The target is a DUF1934 domain-containing protein from Streptococcus.

Target sequence: MKIKLENTITIDNQIDVITEEYEAEWVKKGDIHYFSYSNNEKEKVVIKYKENELVMSRFSSPTSVMRFRLKNYDNAKIATPMGLQNLVTKTNHLEMDVQHKKIFLHYDLLIEPETDNILASYQLLLNWFD

Starting nanobody, numbered sequentially along the chain: QVQLQESGGGLVQAGGSLRLSCTYSGQTSNIYALGWFRQAPGKERETVATIYTIGGRTQYADAVKGRFTISRDNAKDTVYLEMNSLKPEDTAVYYCASLSLRRSGRFTANWGQGTQVTVSS

Modelled complex:
């Protein structure tokens, strides 16, 4: 099956839309949804969705992990060429529509929680299909 | 693209002090972090200190906490590493680096060429 990711990225009032499509697997275990694919850098990406929480793991060296809980600040450990960076997500919208096979995730990336110092804002639409 | 140039390295006695400078130029408006790194002979490059351009938060490796200070002068596009109470184990090539967030959502880094710091007993 396939996964399409449409990511609208706002940095310093500039908006870019990045669209990616991958061969992917979807597994449902109880109320937990798992999506997995290999990105363009040949890194495995696993998206775990449970209730009002999404966790995205990118198996780089070291592994990157971003956590998103609706209306919360969460940890983001992001592998970069300068090493692992400890950042923060602020999740403004998170919704799964299983009937239409979509996940909506809107979040801000921050250096510190509970500040207005936003590095970037993201509107991610994830759509899976055969 | 960001260009970085380190200066201020040299030979210093144990217990001494040294200040490193790094000037940065080019596409500097999208820099989110600046950092100092070091690589000793036979070892992997390691993080020493990081400063974020938004809010000015700093982070330090455990081995240098309380001895080293990272700071930034925005008017001069310069980041500093003030090194005090130097030890022989601080001997390394010190690198300045910048971290930029690309429009793809990925981080990219630019590296300086490095400056040697040698701490003698």
């Amino acid at each position: 099956m396939k996964i399409k990711l449409e990511n609208t990225i706002t940095i310093d009032n500039q908006i870019d839309v990045i669209t990616e499509e991958y061969e992917a697997e979807w597994v449902k275990k109880g109320d937990i949804h798992y999506f997995s694919y290999s990105n363009n850098e040949k890194e495995k990406v696993v998206i775990k969705y449970k209730e009002n929480e999404l966790v995205m793991s990118r198996f780089s060296s070291p592994t990157s992990v971003m956590r998103f809980r609706l209306k919360n600040y969460d940890n983001a450990k992001i592998a970069t060429p300068m090493g692992l960076q400890n950042l923060v997500t602020k999740t403004n919208h998170l919704e799964m529509d299983v009937q239409h096979k979509k996940i909506f995730l809107h979040y801000d990336l921050l250096i510190e929680p509970e500040t207005d110092n936003i590095l970037a804002s993201y509107q991610l639409l994830l759509n899976w299909f055969d | 693209q960001v260009q970085l140039q380190e200066s201020g390295g040299g030979l210093v006695q144990a217990g001494g002090s040294l200040r490193l400078s790094c000037t940065y130029s080019g596409q500097t408006s999208n820099i989110y972090a600046l950092g100092w790194f070091r690589q000793a002979p036979g070892k992997e490059r390691e993080t020493v200190a990081t400063i974020y351009t938004i809010g000015g938060r700093t982070q330090y490796a455990d081995a240098v906490k309380g001895r080293f200070t990272i700071s930034r002068d925005n008017a001069k596009d310069t980041v500093y590493l003030e090194m005090n109470s130097l030890k022989p184990e601080d001997t390394a090539v010190y690198y300045c680096a910048s971290l930029s967030l690309r429009r793809s959502g990925r981080f990219t880094a630019n590296w300086g060429q490095g400056t040697q710091v040698t701490v003698s007993s």

All structures here are computed, and every statement about binding comes from a predicted score for the interface, with nothing measured.

The first design makes the substitution F107W in CDR3, where the phenylalanine lies against target I78, T80 and L87. Predicted affinity rises, and this design becomes the parent. The tryptophan keeps T80 and L87 and trades I78 for L119, so the larger ring probably spans this mostly hydrophobic patch better.

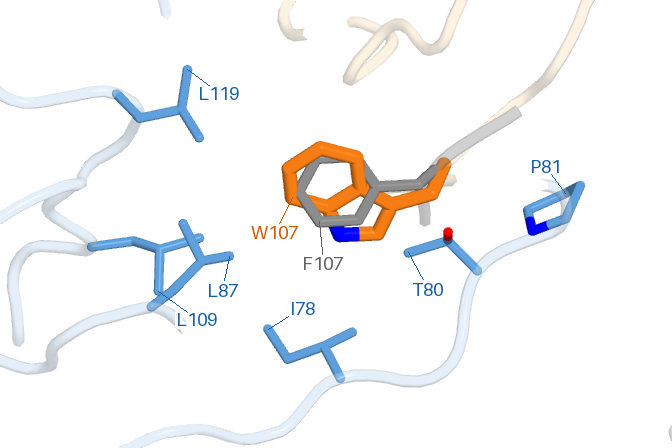
F107W beside target I78, T80, L87 and L119, with the old side chain gray, the new one orange and target residues blue. Dashes in these pictures mark polar contacts in a single prediction; the text goes by what most predictions agree on, which may be fewer bonds.

A33P+Y52F alters CDR1 and CDR2. A33 grazes target M82, and Y52 hydrogen-bonds to target Q85. The pair is expected to reduce affinity and is dropped. F52 rests on target L87 and I111 without the hydrogen bond, while binder Y32 loses Q85, L87 and I111. Either the missing hydroxyl or a proline disturbing its neighbor could be responsible.

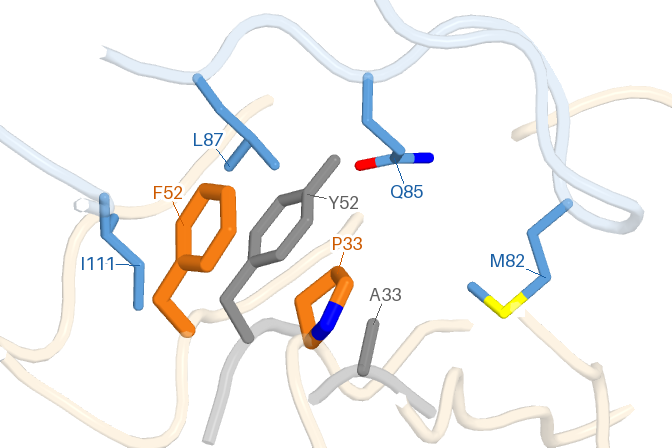
A33P+Y52F with target M82, Q85, L87 and I111.

L99I changes a CDR3 leucine that sits against target T80, M82 and Q85. The design is predicted to bind much more weakly, so L99 stays. Isoleucine holds T80 and M82 but misses Q85, and binder R103 loses its packing against Q14. New contacts from binder Y32 and W107 do not compensate. The two side chains are equal in size, which suggests that branching next to the backbone fits poorly here.

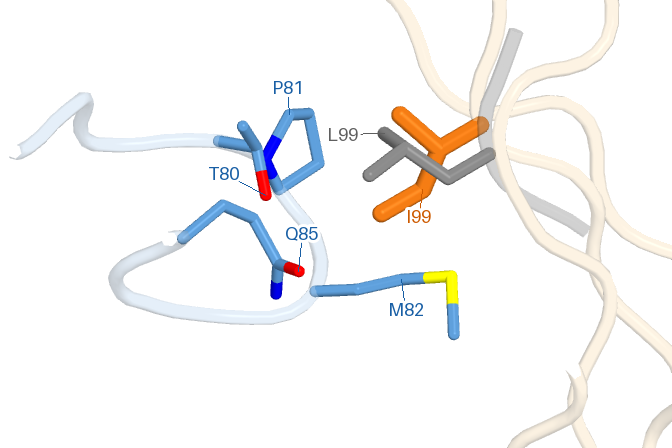
L99I with target T80, P81, M82 and Q85.

In N30Q+L101G, the CDR1 asparagine has no persistent target contact, while the CDR3 leucine touches target I11 and L119. Predicted affinity falls sharply, and the parent is retained. Neither new residue holds on to the target, and binder W107 loses L87. Removing a hydrophobic side chain and loosening the loop with glycine is the likelier cause, though it is not tested alone.

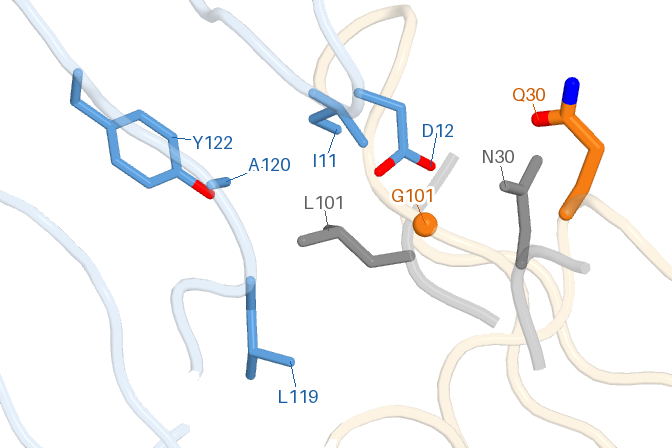
N30Q+L101G with target I11, D12, L119 and Y122.

S98D+R103N falls within CDR3. S98 brushes target M82, while R103 hydrogen-bonds to target Q14 and forms a salt bridge with D16. By the score, the result is far inferior and is discarded. The binder shifts on the target, leaving N103 only faintly in touch with I18 and E20. Losing a positive charge and adding a negative one plausibly suits this acidic stretch of the target badly.

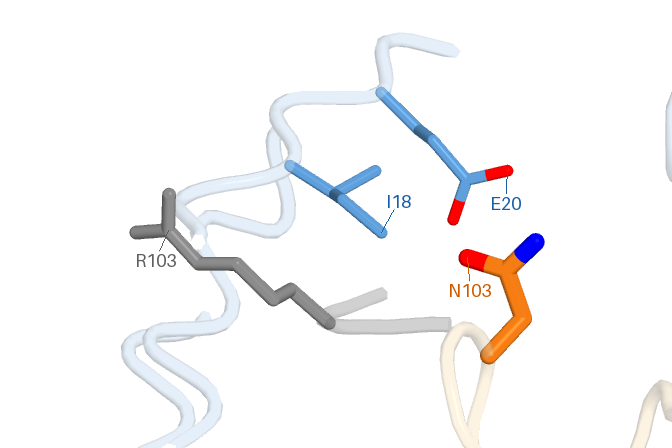
R103N near target I18 and E20, with the old binder laid onto the new pose.

R57W replaces a CDR2 arginine that forms a salt bridge with target E112. Predicted affinity falls, and the arginine is kept. Tryptophan still lies against E112, but a neutral ring is probably a poor substitute for a complementary charge.

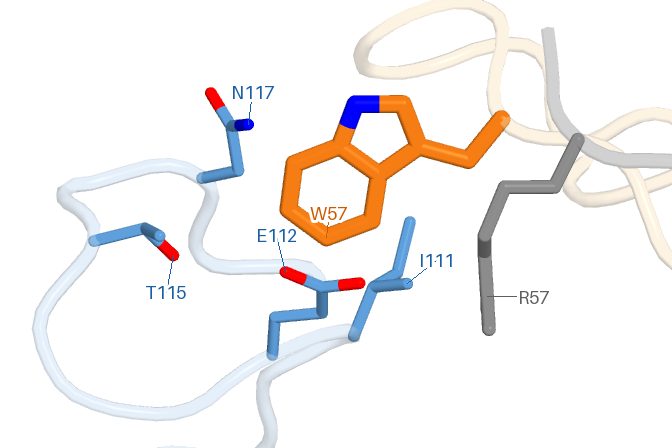
R57W with target I111, E112, T115 and N117.

T108I changes a CDR3 threonine in marginal contact with target P81. Predicted affinity is essentially unchanged, and the parent stands. Isoleucine finds no lasting contact, so its extra hydrophobic surface seems to go unused.

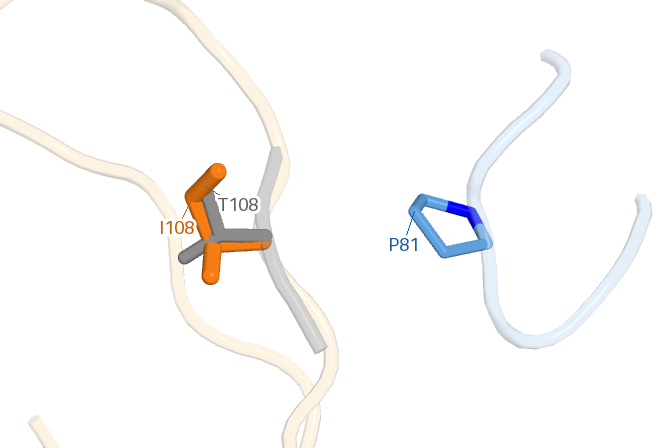
T108I with target P81.

Y52R+S104N replaces the tyrosine bonded to target Q85 and a CDR3 serine that skims target I9 and I18. This pair is expected to enhance affinity and is carried forward as the parent. R52 hydrogen-bonds to the backbone of N86 and lies along I111, while N104 settles against I18. Arginine offers both a long aliphatic stem and a polar tip, which may suit this mixed surface, but either substitution could supply the gain.

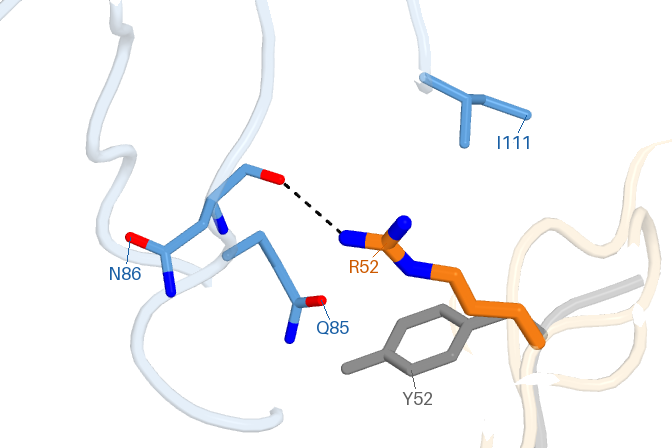
Y52R with target Q85, N86 and I111.

L99T+R103S shortens two CDR3 residues, the leucine on target T80, M82 and Q85 and the arginine on target Q14 and D16. Predicted affinity falls steeply, and neither substitution is kept. T99 touches P81 and M82 but loses T80 and Q85, S103 makes only glancing contacts, and binder A97 leaves M82. Both new side chains appear too short to take over the old contacts.

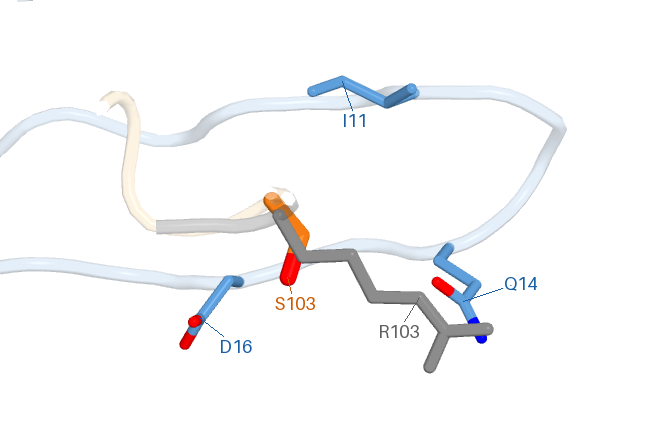
R103S with target I11, Q14 and D16.

R52Y+L101Y puts tyrosines in place of the arginine on target N86 and I111 and the leucine on target I11. The design is much inferior by the score, leaving the parent as it is. Y52 recovers its hydrogen bond to Q85 at the expense of the arginine's contacts, and Y101 still touches I11. The ring at 101 may fit less well than leucine, but the contacts do not explain so large a loss.

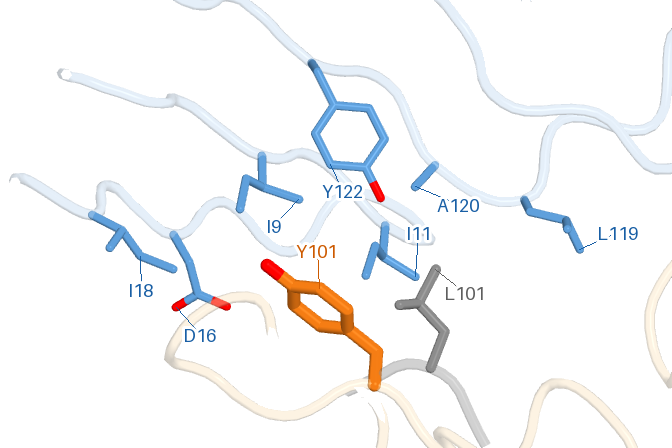
L101Y with target I9, I11, L119 and Y122.

L34V+G35P+L99Q combines two CDR1 positions that lightly touch target M82 with the leucine on T80, M82 and Q85. It is expected to reduce affinity greatly and is set aside. V34 loses its contact and P35 remains marginal. Q99 hydrogen-bonds to T80 and the M82 backbone, yet misses Q85, as isoleucine and threonine do. Polar bonds may not replace leucine's fit, and proline may also strain the strand it enters.

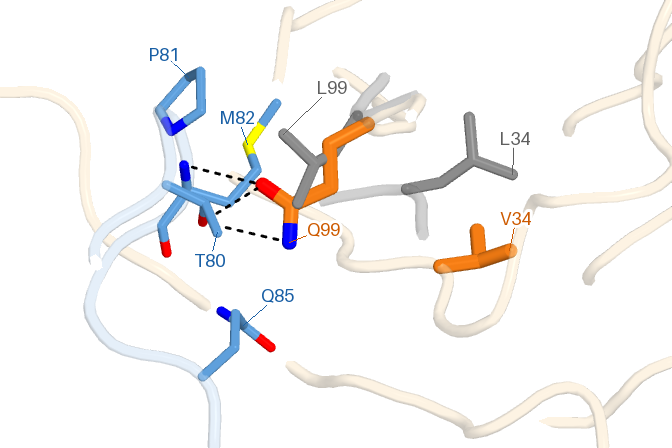
L34V and L99Q with target T80, P81, M82 and Q85.

In Y32L+T53S+W107F, the CDR1 tyrosine covers target Q85, L87, I111 and L119, T53 in CDR2 has no regular contact, and the tryptophan meets target T80, L87 and L119. This design is predicted to bind more weakly and is not adopted. L32 loses Q85, S53 stays clear of the target, and F107 exchanges L119 for I78 and L109. The result agrees with the earlier preference for tryptophan, although losing the ring at 32 may contribute.

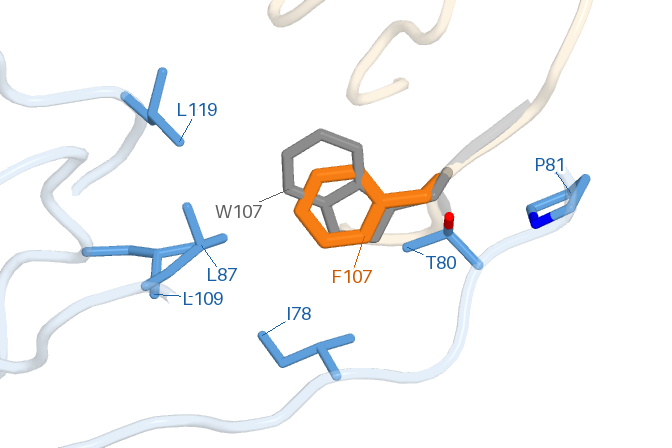
W107F with target I78, T80, L87, L109 and L119.

A33E lengthens the CDR1 alanine that grazes target M82. Predicted affinity holds about level, so the parent keeps alanine. The glutamate hydrogen-bonds to target Q85, and binder A109 gains contact with M82. The cost of drawing a carboxylate away from water may cancel these gains.

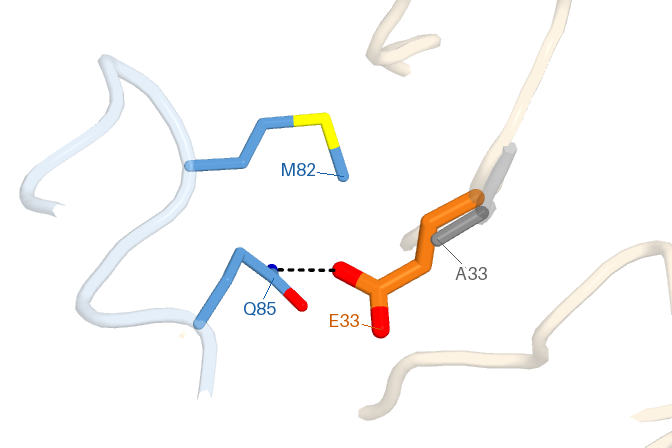
A33E with target M82 and Q85.

Y32F+A33E+T108V changes the tyrosine on target Q85, L87, I111 and L119, the alanine near M82 and the threonine near P81. The combination is superior by the score and becomes the parent. F32 keeps all of those contacts but L87, E33 and binder R52 both hydrogen-bond to Q85, and V108 has no stable contact. Since A33E alone is neutral, the gain seems to need at least one of the other substitutions. Removing the hydroxyl at 32 may let the polar groups arrange better around Q85, but this is not isolated.

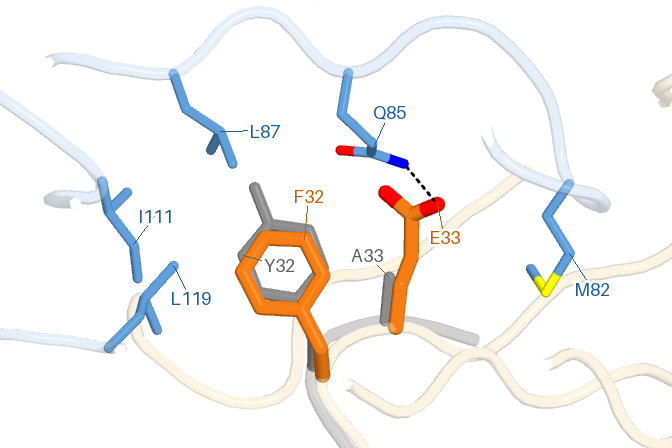
Y32F and A33E with target M82, Q85, L87, I111 and L119.

T50Y+A97M enlarges two residues beside target M82, a CDR2 threonine that just reaches it and a CDR3 alanine that sits against it. Predicted affinity falls heavily, and both are rejected. Y50 has no consistent target contact, and M97 touches only M82, as alanine does. The added bulk probably crowds the space that receives the target methionine.

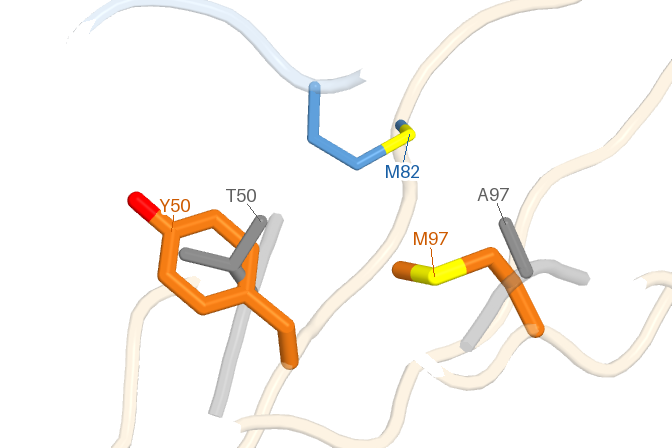
T50Y+A97M with target M82.

G105I adds a side chain to a CDR3 position in slight contact with target I9 and Y122. The design is predicted to bind far more weakly, and glycine stays. Isoleucine makes fuller contact with both residues, so the contacts alone do not account for the loss. The loop may need a backbone shape or a close approach that glycine permits.

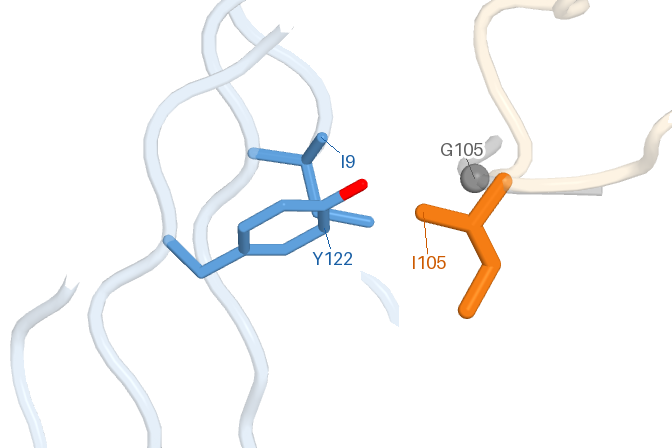
G105I with target I9 and Y122.

R103L+N104W+V108G replaces the arginine on target Q14, the asparagine on target I18 and a valine that stays off the target. By the score it is far inferior, and it is not carried forward. The binder moves, with L103 now on target N7 and W104 hydrogen-bonded to target Y37 amid target I47, L54, M56, F68, L105 and L124. Binder A97 loses M82 and L101 loses I11. The tryptophan's new hydrophobic surroundings apparently do not repay the disruption of the original interface.

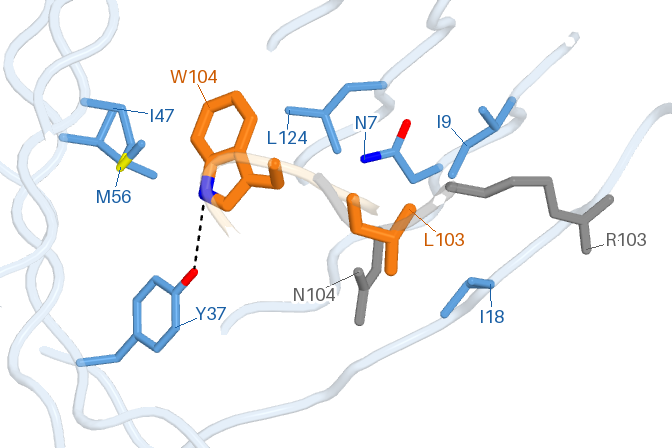
R103L and N104W with target N7, I18, Y37, I47, M56 and L124, with the old binder laid onto the new pose.

The best design overall carries Y32F+A33E+Y52R+S104N+F107W+T108V. It is predicted to bind much more tightly than the starting nanobody, and its modelled interface is confident.

Final sequence: QVQLQESGGGLVQAGGSLRLSCTYSGQTSNIFELGWFRQAPGKERETVATIRTIGGRTQYADAVKGRFTISRDNAKDTVYLEMNSLKPEDTAVYYCASLSLRRNGRWVANWGQGTQVTVSS

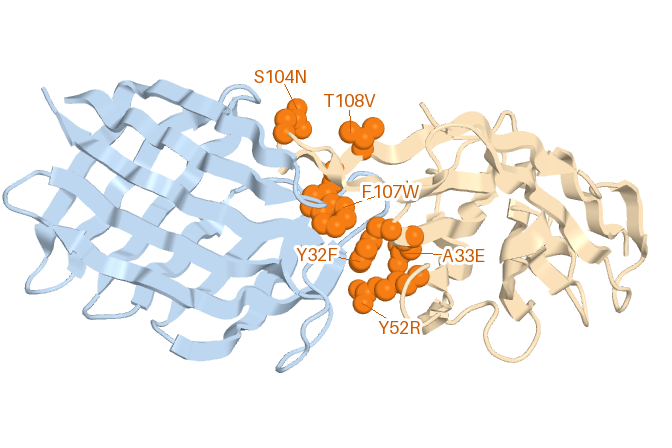
The final complex, with the target pale blue, the binder pale orange and side chains that differ from the start as orange spheres.

The predictions favor a binder that fits closely around target T80, P81, M82 and Q85. Leucine at binder 99 is central, with F37, A97 and A109 also meeting M82. Tryptophan is preferred at 107, against target T80 and L87. The best design also has an aromatic ring at 32 over target Q85, I111 and L119, I54 against I111, and hydrogen bonds to Q85 from E33 and R52, though the separate worth of these is uncertain.

Along the target's I9 to I18 stretch, the favored CDR3 has leucine at 101 on I11, arginine at 103 on Q14, asparagine at 104 on I18 and glycine at 105. Positive charge suits the acidic residues around the site: binder R106 pairs with target E41, and arginine is preferred to tryptophan at 57, near E112. Position 108 tolerates modest changes.

The predictions disfavor branching next to the backbone at 99 and a bulky side chain at 105. Judging from combined substitutions, they also argue against polar residues at 99, crowding around target M82, prolines at 33 or 35, and replacing L101 or R103. An added contact or hydrogen bond is not enough by itself to raise predicted affinity.